The binder covers a patch of a YqcC-like domain-containing protein from Photobacterium, where helices bearing aromatic side chains meet two loops. Much of this surface is hydrophobic, with scattered polar and charged groups. The binder is a 67-residue minibinder whose first helix runs across the patch while its second meets one of the loops.

Target sequence: MDCYEKTTHLLARLEQQLRAQGLWQHSPPSEEALASTEPFAIDTLTCAEWLQWIFLPRMYHLIEERLMLPTQFNIYPYVEESARLEPELAAVLPLIAELDDWLGGANQ

Starting binder sequence: NEKIDFLRLAKRHHKQFLDHMFESEVLSFRREHGDDVDDEVKQMEKDHEKEMKKMDEKFKKKIKSLQ

This is the structural model for those sequences.
Amino acid sequence: MDCYEKTTHLLARLEQQLRAQGLWQHSPPSEEALASTEPFAIDTLTCAEWLQWIFLPRMYHLIEERLMLPTQFNIYPYVEESARLEPELAAVLPLIAELDDWLGGANQ
Amino acid sequence: NEKIDFLRLAKRHHKQFLDHMFESEVLSFRREHGDDVDDEVKQMEKDHEKEMKKMDEKFKKKIKSLQ
Repeated sequence: MDCYEKTTHLLARLEQQLRAQGLWQHSPPSEEALASTEPFAIDTLTCAEWLQWIFLPRMYHLIEERLMLPTQFNIYPYVEESARLEPELAAVLPLIAELDDWLGGANQ
Repeated sequence: NEKIDFLRLAKRHHKQFLDHMFESEVLSFRREHGDDVDDEVKQMEKDHEKEMKKMDEKFKKKIKSLQ
């Protein structure tokens, strides 16, 4: 299994868990919200919204183009802290940890 | 202050993500347009650095306002 194939599987599982927790939206946030310059768009998007509308599309773009996947990737602390306000996010934490370990490890 | 520590961590990892996305954008641009785009790439790099500097400055002001 190559790194793109495994990364795709992890991202698909993240999407599935977001859907299972009722966090998946069917209409996008406003263009203004998506254009936020704050870290993780924290002023305009929830963490779940950032994952769905910013993170996932950008990761899929890297995979589609066979571009280098990020190796200094560590979003677990942000997701963990966000779960204090959005408890449904706790269900994705094991997947986020697995994704961080996979991308940050030697398996580029 | 826990809120400030959290925001600094979030900003650090978000910037790392944005820098990675930008590097990938440049590689994609070169693949599409070939070797004859060094001037365009230099402009893209200047624009990215300018945006990162703006983000850093805005973030410093936000942190200062919380103290």

All structures and binding effects described here come from computation, not measurement. Each candidate is made from, and compared with, the baseline: the best design up to that point.

## Candidate 1: R12K and M55R

On a quick pass, R12K with M55R seems to help predicted binding greatly. On the binder's second helix, Met55 only grazes target Thr37, whereas Arg55 rests against it. Position 12, on the first helix, has no lasting target contact as arginine or lysine. That suggests Arg55 matters more, though the pair does not isolate it. Both replacements enter the baseline.

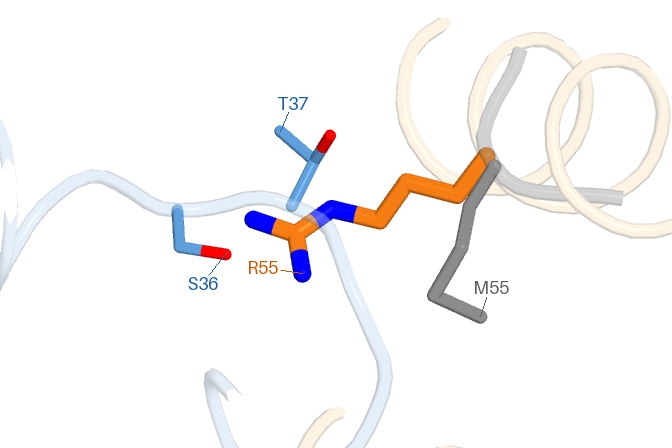
M55R beside target Ser36 and Thr37, with the old side chain gray, the new one orange and target residues blue. Only one of the repeated predictions is pictured each time, with dashes for its possible hydrogen bonds; a bond that most other predictions lack is treated as absent in the text.

## Candidate 2: K11L and F17M

As I read the prediction, K11L with F17M is a large loss for binding. In the baseline, binder Lys11 lies against target Pro39, and binder Phe17 against Trp50, Phe55 and Arg58. The variant cannot be placed reliably. Flexible methionine may be a poor substitute for a ring among those aromatics, but K11L could also contribute. Neither is kept.

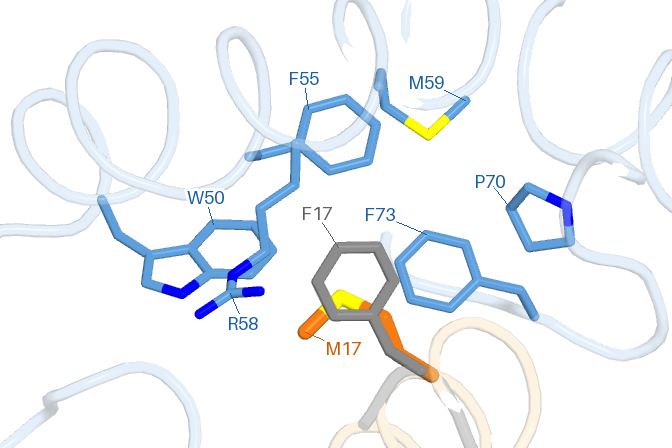
F17M among target Trp50, Phe55, Arg58 and Phe73.

## Candidate 3: A10T and R55S

The modelled complex bearing A10T and R55S is likely looser than the baseline's. Binder Thr10 touches target Phe40 as alanine did, but the short Ser55 scarcely reaches target Thr37, and binder Phe59 loses target Pro39. Reduced packing by the second helix is a plausible cause, as is threonine's lower helix propensity. The baseline stands.

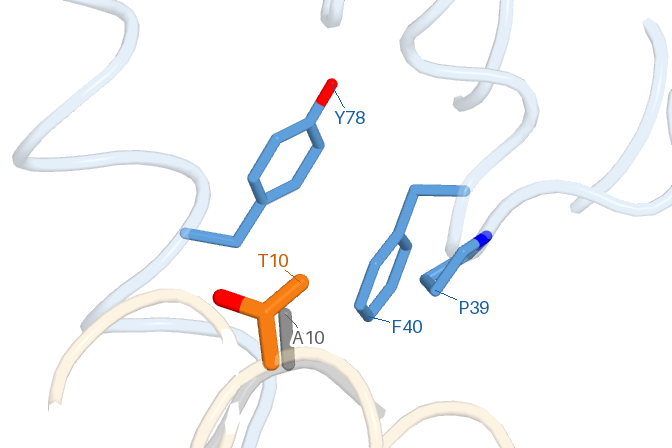
A10T near target Pro39, Phe40 and Tyr78.

## Candidate 4: S24A and L27V

With S24A and L27V, the predicted grip on the target is far tighter than before. Both first-helix positions contact target Leu67 before and after, so the contacts alone do not explain the gain. Alanine favors a helix and removes a hydroxyl beside a nonpolar side chain, while the shorter valine may fit more comfortably. Both are carried forward.

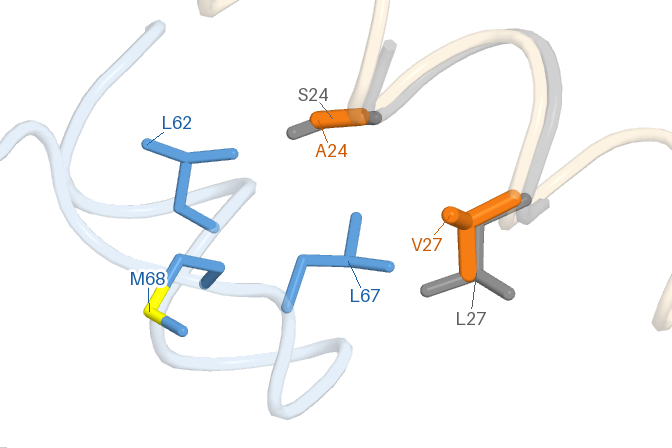
S24A and L27V alongside target Leu62, Leu67 and Met68.

## Candidate 5: H13Y and H14F

The variant carrying H13Y and H14F is expected to associate far less readily than the baseline. Binder Tyr13 retains contact with target Asn74. Binder Phe14 keeps target Pro39 and Phe40 and adds Trp50, but lacks histidine's hydrogen bond to the Phe40 backbone. Extra packing may not repay that loss, although Tyr13 could share the blame. Both histidines stay.

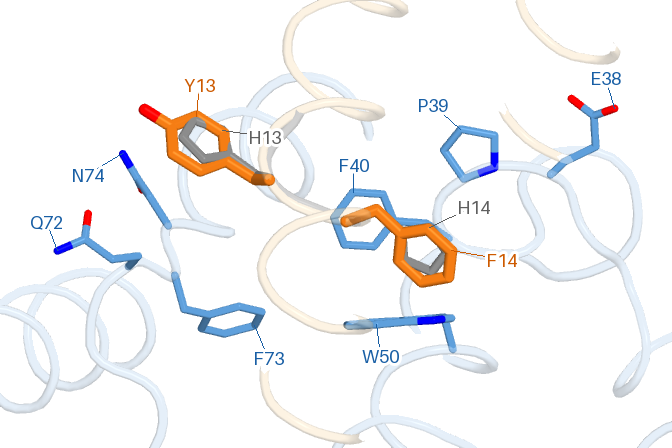
H14F and H13Y with target Pro39, Phe40, Trp50 and Asn74.

## Candidate 6: M21D and A24R

At first look, M21D with A24R seems to hurt computed binding badly. Binder Met21 normally lies against target Arg58 and Leu62, and binder Ala24 against Leu67. No dependable bound arrangement emerges for the variant. Placing charges beside these leucines is probably costly, even with target Arg58 as a possible partner for aspartate. The pair is dropped.

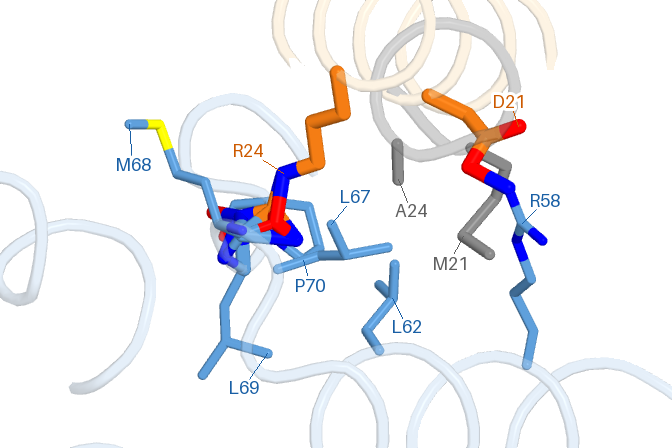
A24R and M21D near target Arg58, Leu62, Leu67 and Pro70.

## Candidate 7: H14T and H20D

To my eye, H14T with H20D is a large predicted loss. Binder Thr14 keeps target Pro39 and the hydrogen bond to the Phe40 backbone, but no longer packs against Phe40. Binder Asp20 retains target Pro70, loses Met68 and Leu69, and moves its backbone hydrogen bond from Met68 to Thr71. Both positions still make hydrogen bonds, so thinner packing or the new charge may be responsible. The baseline is unchanged.

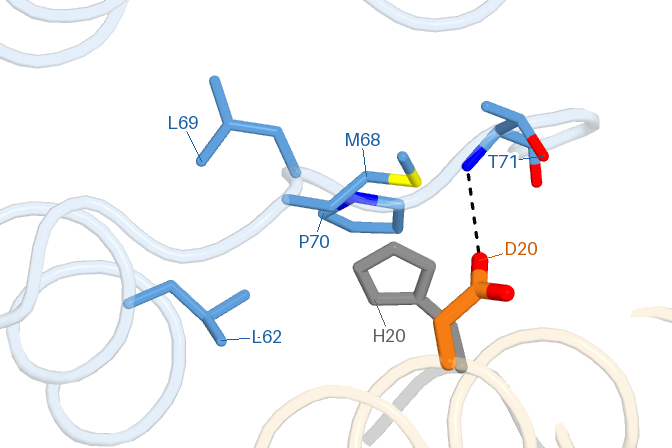
H20D beside target Met68, Leu69, Pro70 and Thr71.

## Candidate 8: K58Y

The modelled complex with K58Y is likely about as tight as the baseline's. On the second helix, binder Lys58 forms a hydrogen bond with target Thr37 and a salt bridge with Glu38, while tyrosine merely brushes Thr37. Those polar links appear dispensable, perhaps because water competes for them. Lys58 stays.

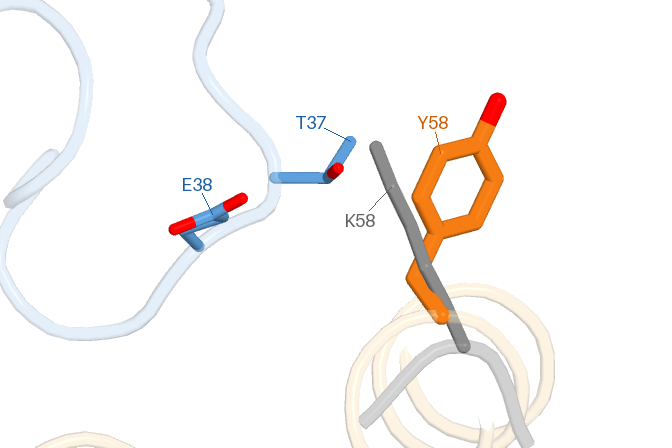
K58Y next to target Thr37 and Glu38.

## Candidate 9: F17G and H20I

With F17G and H20I, the computed grip is far looser than before. Glycine removes the binder ring that meets target Trp50, Phe55, Arg58 and Phe73, and tends to destabilize helices. Isoleucine cannot reproduce the hydrogen bond from binder His20 to the target Met68 backbone. I suspect the missing ring, but the variant has no trustworthy placement to check. Neither replacement is retained.

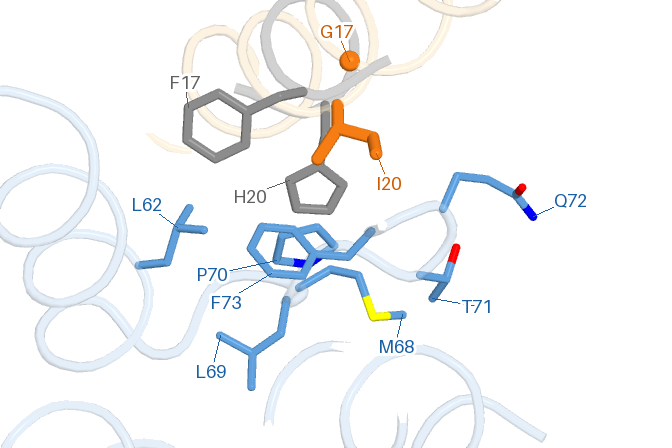
H20I and F17G, with the variant laid onto the earlier design's pose, near target Met68, Pro70 and Phe73.

## Candidate 10: H13F and H20L

The H13F and H20L variant is predicted to associate far less readily. In the baseline, binder His13 meets target Asn74, and binder His20 lies along Met68, Leu69 and Pro70. Where the variant sits is uncertain. Bulky, wholly nonpolar side chains may suit this loop's polar groups poorly, though their effects cannot be separated. The baseline holds.

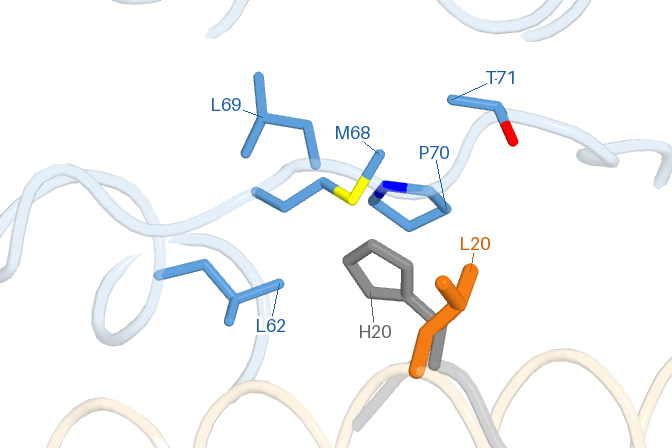
H20L with target Met68, Leu69 and Pro70.

## Candidate 11: F59W

On a quick reading, F59W seems neutral for predicted binding. Binder Trp59 keeps phenylalanine's contact with target Pro39 and also reaches Glu38, while binder Lys58 loses its hydrogen bond to target Thr37. The larger ring appears to fit without a net benefit and is not adopted.

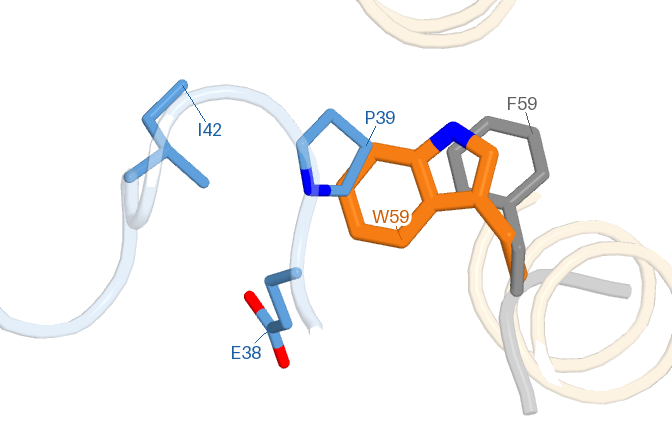
F59W near target Glu38, Pro39 and Ile42.

## Candidate 12: F6P and K62F

I read F6P with K62F as a loss for modelled binding. Early in the first helix, binder Phe6 contacts target Tyr78 and Glu81; proline keeps only Glu81 and may disturb the helix. On the second helix, binder Phe62 touches target Glu38 without lysine's salt bridge. Either change could contribute, and neither goes forward.

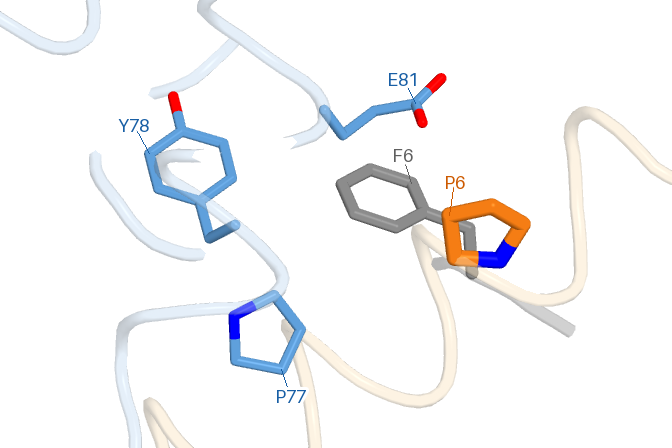
F6P beside target Pro77, Tyr78 and Glu81.

## Candidate 13: R55E and K58R

The predicted complex bearing R55E and K58R is likely far looser than the baseline's. Binder Glu55 still rests on target Thr37, and binder Arg58 keeps the Thr37 hydrogen bond but loses the Glu38 salt bridge. Since K58Y gives up that bridge harmlessly, the charge reversal at position 55, near an acidic target loop, is the likelier cause. The pair is set aside.

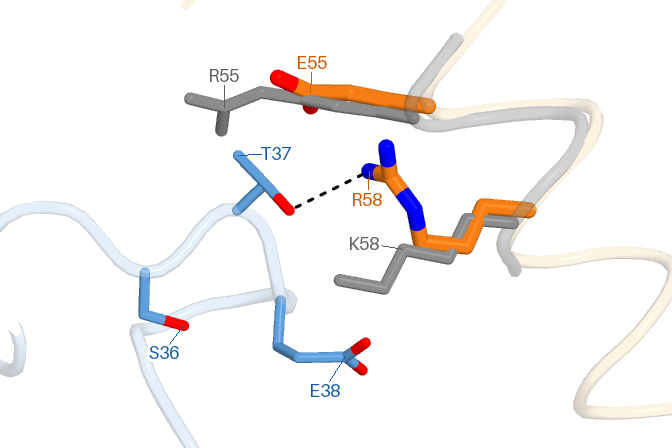
K58R and R55E with target Ser36, Thr37 and Glu38.

## Candidate 14: Q16S and A24W

With Q16S and A24W, the expected grip is much looser than before. In the baseline, binder Gln16 touches target Gln72 and binder Ala24 touches Leu67. The variant yields no reliable pose. Tryptophan may crowd a site suited to alanine, consistent with the candidate containing A24R, although neither large residue is tested alone. The baseline remains.

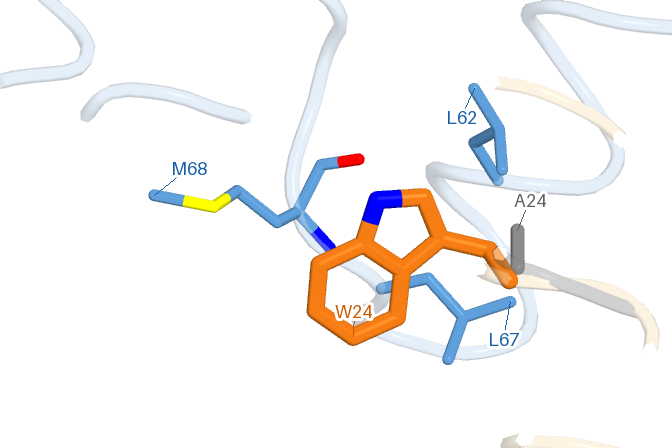
A24W near target Leu62, Leu67 and Met68.

## Candidate 15: K58D

The K58D variant is computed to associate about as readily as the baseline. Binder Asp58 preserves the hydrogen bond to target Thr37 but not the Glu38 salt bridge, and binder Arg55 gains a possibly compensating hydrogen bond to the Thr37 backbone. Position 58 does not appear to need a positive charge. The replacement is not kept.

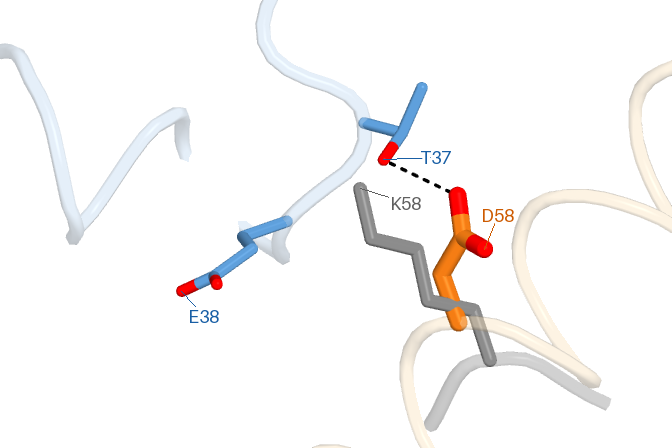
K58D beside target Thr37 and Glu38.

## Candidate 16: Q16H

At a glance, Q16H seems to leave predicted binding about the same. Glutamine and histidine at this first-helix position both lie against target Gln72, suggesting that one medium-sized polar side chain can stand in for the other. The binder keeps Gln16.

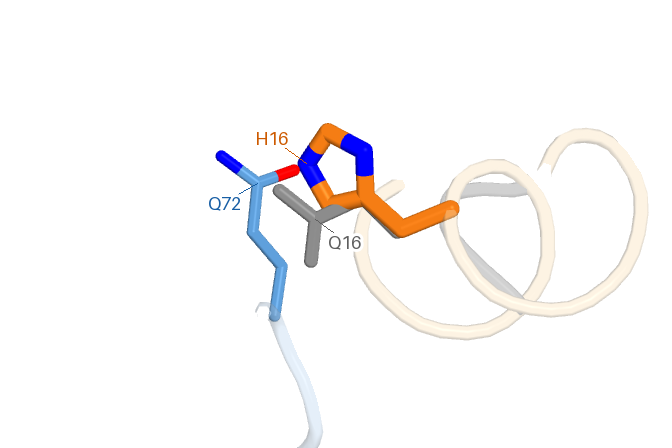
Q16H next to target Gln72.

## Candidate 17: K62N

The way I see it, K62N is a non-event for computed binding. Binder Lys62's salt bridge with target Glu38 becomes a hydrogen bond from asparagine, and binder Lys58 gains packing against Glu38. A neutral polar partner seems sufficient here. Lys62 remains in the baseline.

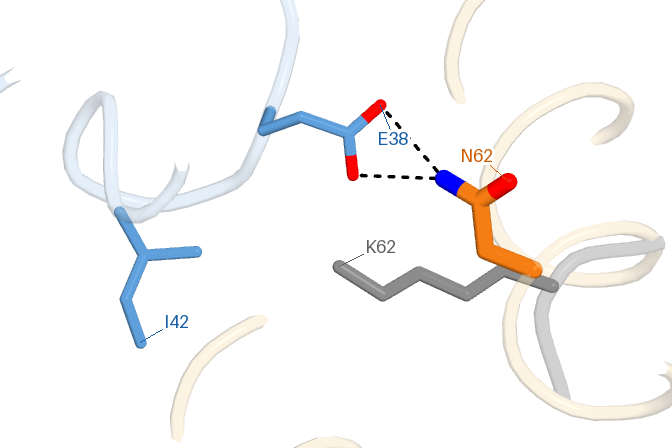
K62N near target Glu38 and Ile42.

## Candidate 18: H20A

The modelled complex with H20A is likely tighter than the baseline's. Binder His20's packing against target Met68, Leu69 and Pro70 disappears, along with its hydrogen bond to the Met68 backbone, and Ala20 meets target Phe73 instead.

Contacts change along the whole first helix. Binder Phe6, Leu7 and Leu9 gain target Ser82, Ile42 and Tyr78, respectively, while binder His13, Gln16 and Phe17 stop packing against Asn74, Gln72 and Arg58. The small side chain may let the helix settle differently, in a way that aspartate, isoleucine and leucine perhaps cannot; each of those also comes with a second replacement. H20A joins the baseline.

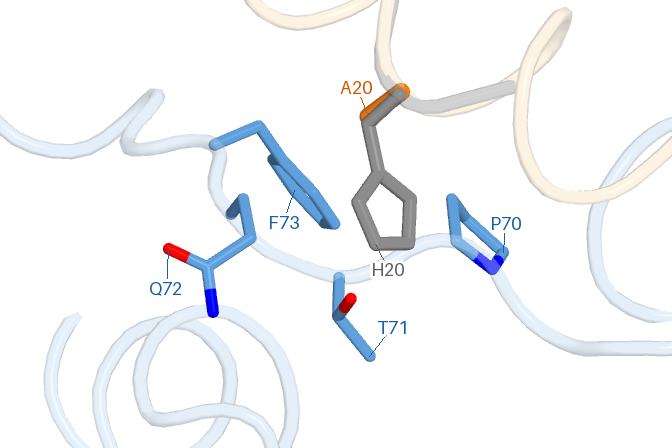
H20A, with the old binder laid onto the new pose, beside target Pro70, Thr71, Gln72 and Phe73.

## Candidate 19: F59Y

With F59Y, the predicted grip is about as firm as before. Binder Phe59 rests against target Pro39, whereas tyrosine makes only glancing contact. Together with F59W, this suggests that the exact fit of this ring matters little. Phe59 stays.

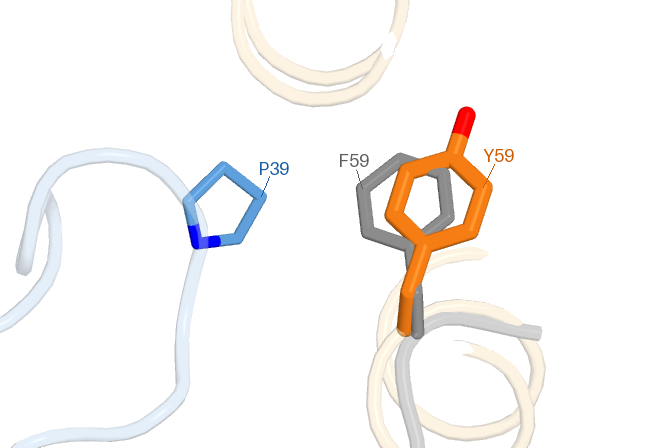
F59Y beside target Pro39.

## The best design and what the target favors

The best design is candidate 18, which carries R12K, H20A, S24A, L27V and M55R. It is predicted to bind far better than the start, with a confidently modelled interface.

Final binder sequence: NEKIDFLRLAKKHHKQFLDAMFEAEVVSFRREHGDDVDDEVKQMEKDHEKEMKKRDEKFKKKIKSLQ

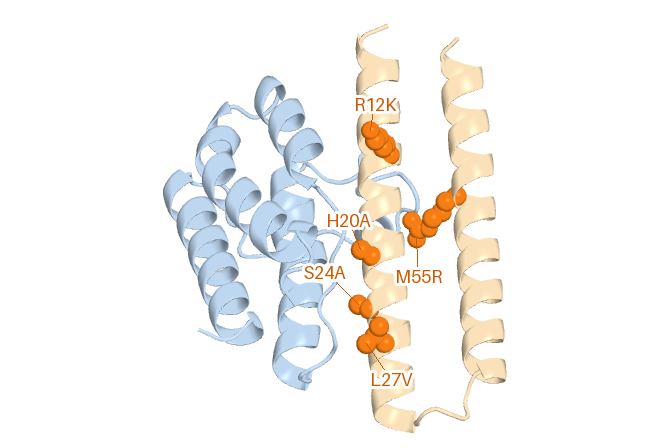
The whole final complex, with the target pale blue, the binder pale orange and side chains that differ from the start as orange spheres.

The predictions favor a first helix with a largely hydrophobic face. Binder Phe17 supplies a ring against target Trp50, Phe55 and Phe73, and binder Phe6 another against Ile42 and Tyr78. Binder Ala10 meets target Phe40 and Tyr78, while binder Met21 spans Arg58, Leu62 and Pro70. Binder His13 and His14 combine packing with hydrogen bonds to the target backbone at Asn74 and Phe40. Farther along, compact nonpolar residues are favored: binder Ala20, Ala24 and Val27 face the target loop from Met68 to Phe73. Of these preferences, only Ala20 rests on a single replacement.

On the second helix, the predictions favor Arg55 against target Thr37 and tolerate tyrosine or aspartate at 58, other aromatics at 59 and asparagine at 62. On the evidence of paired replacements, they argue against losing the binder's rings at 6 or 17, exchanging its histidines at 13 or 14, putting an acid at 21 or 55, using aspartate or a branched hydrophobic residue at 20, and adding bulk at 24.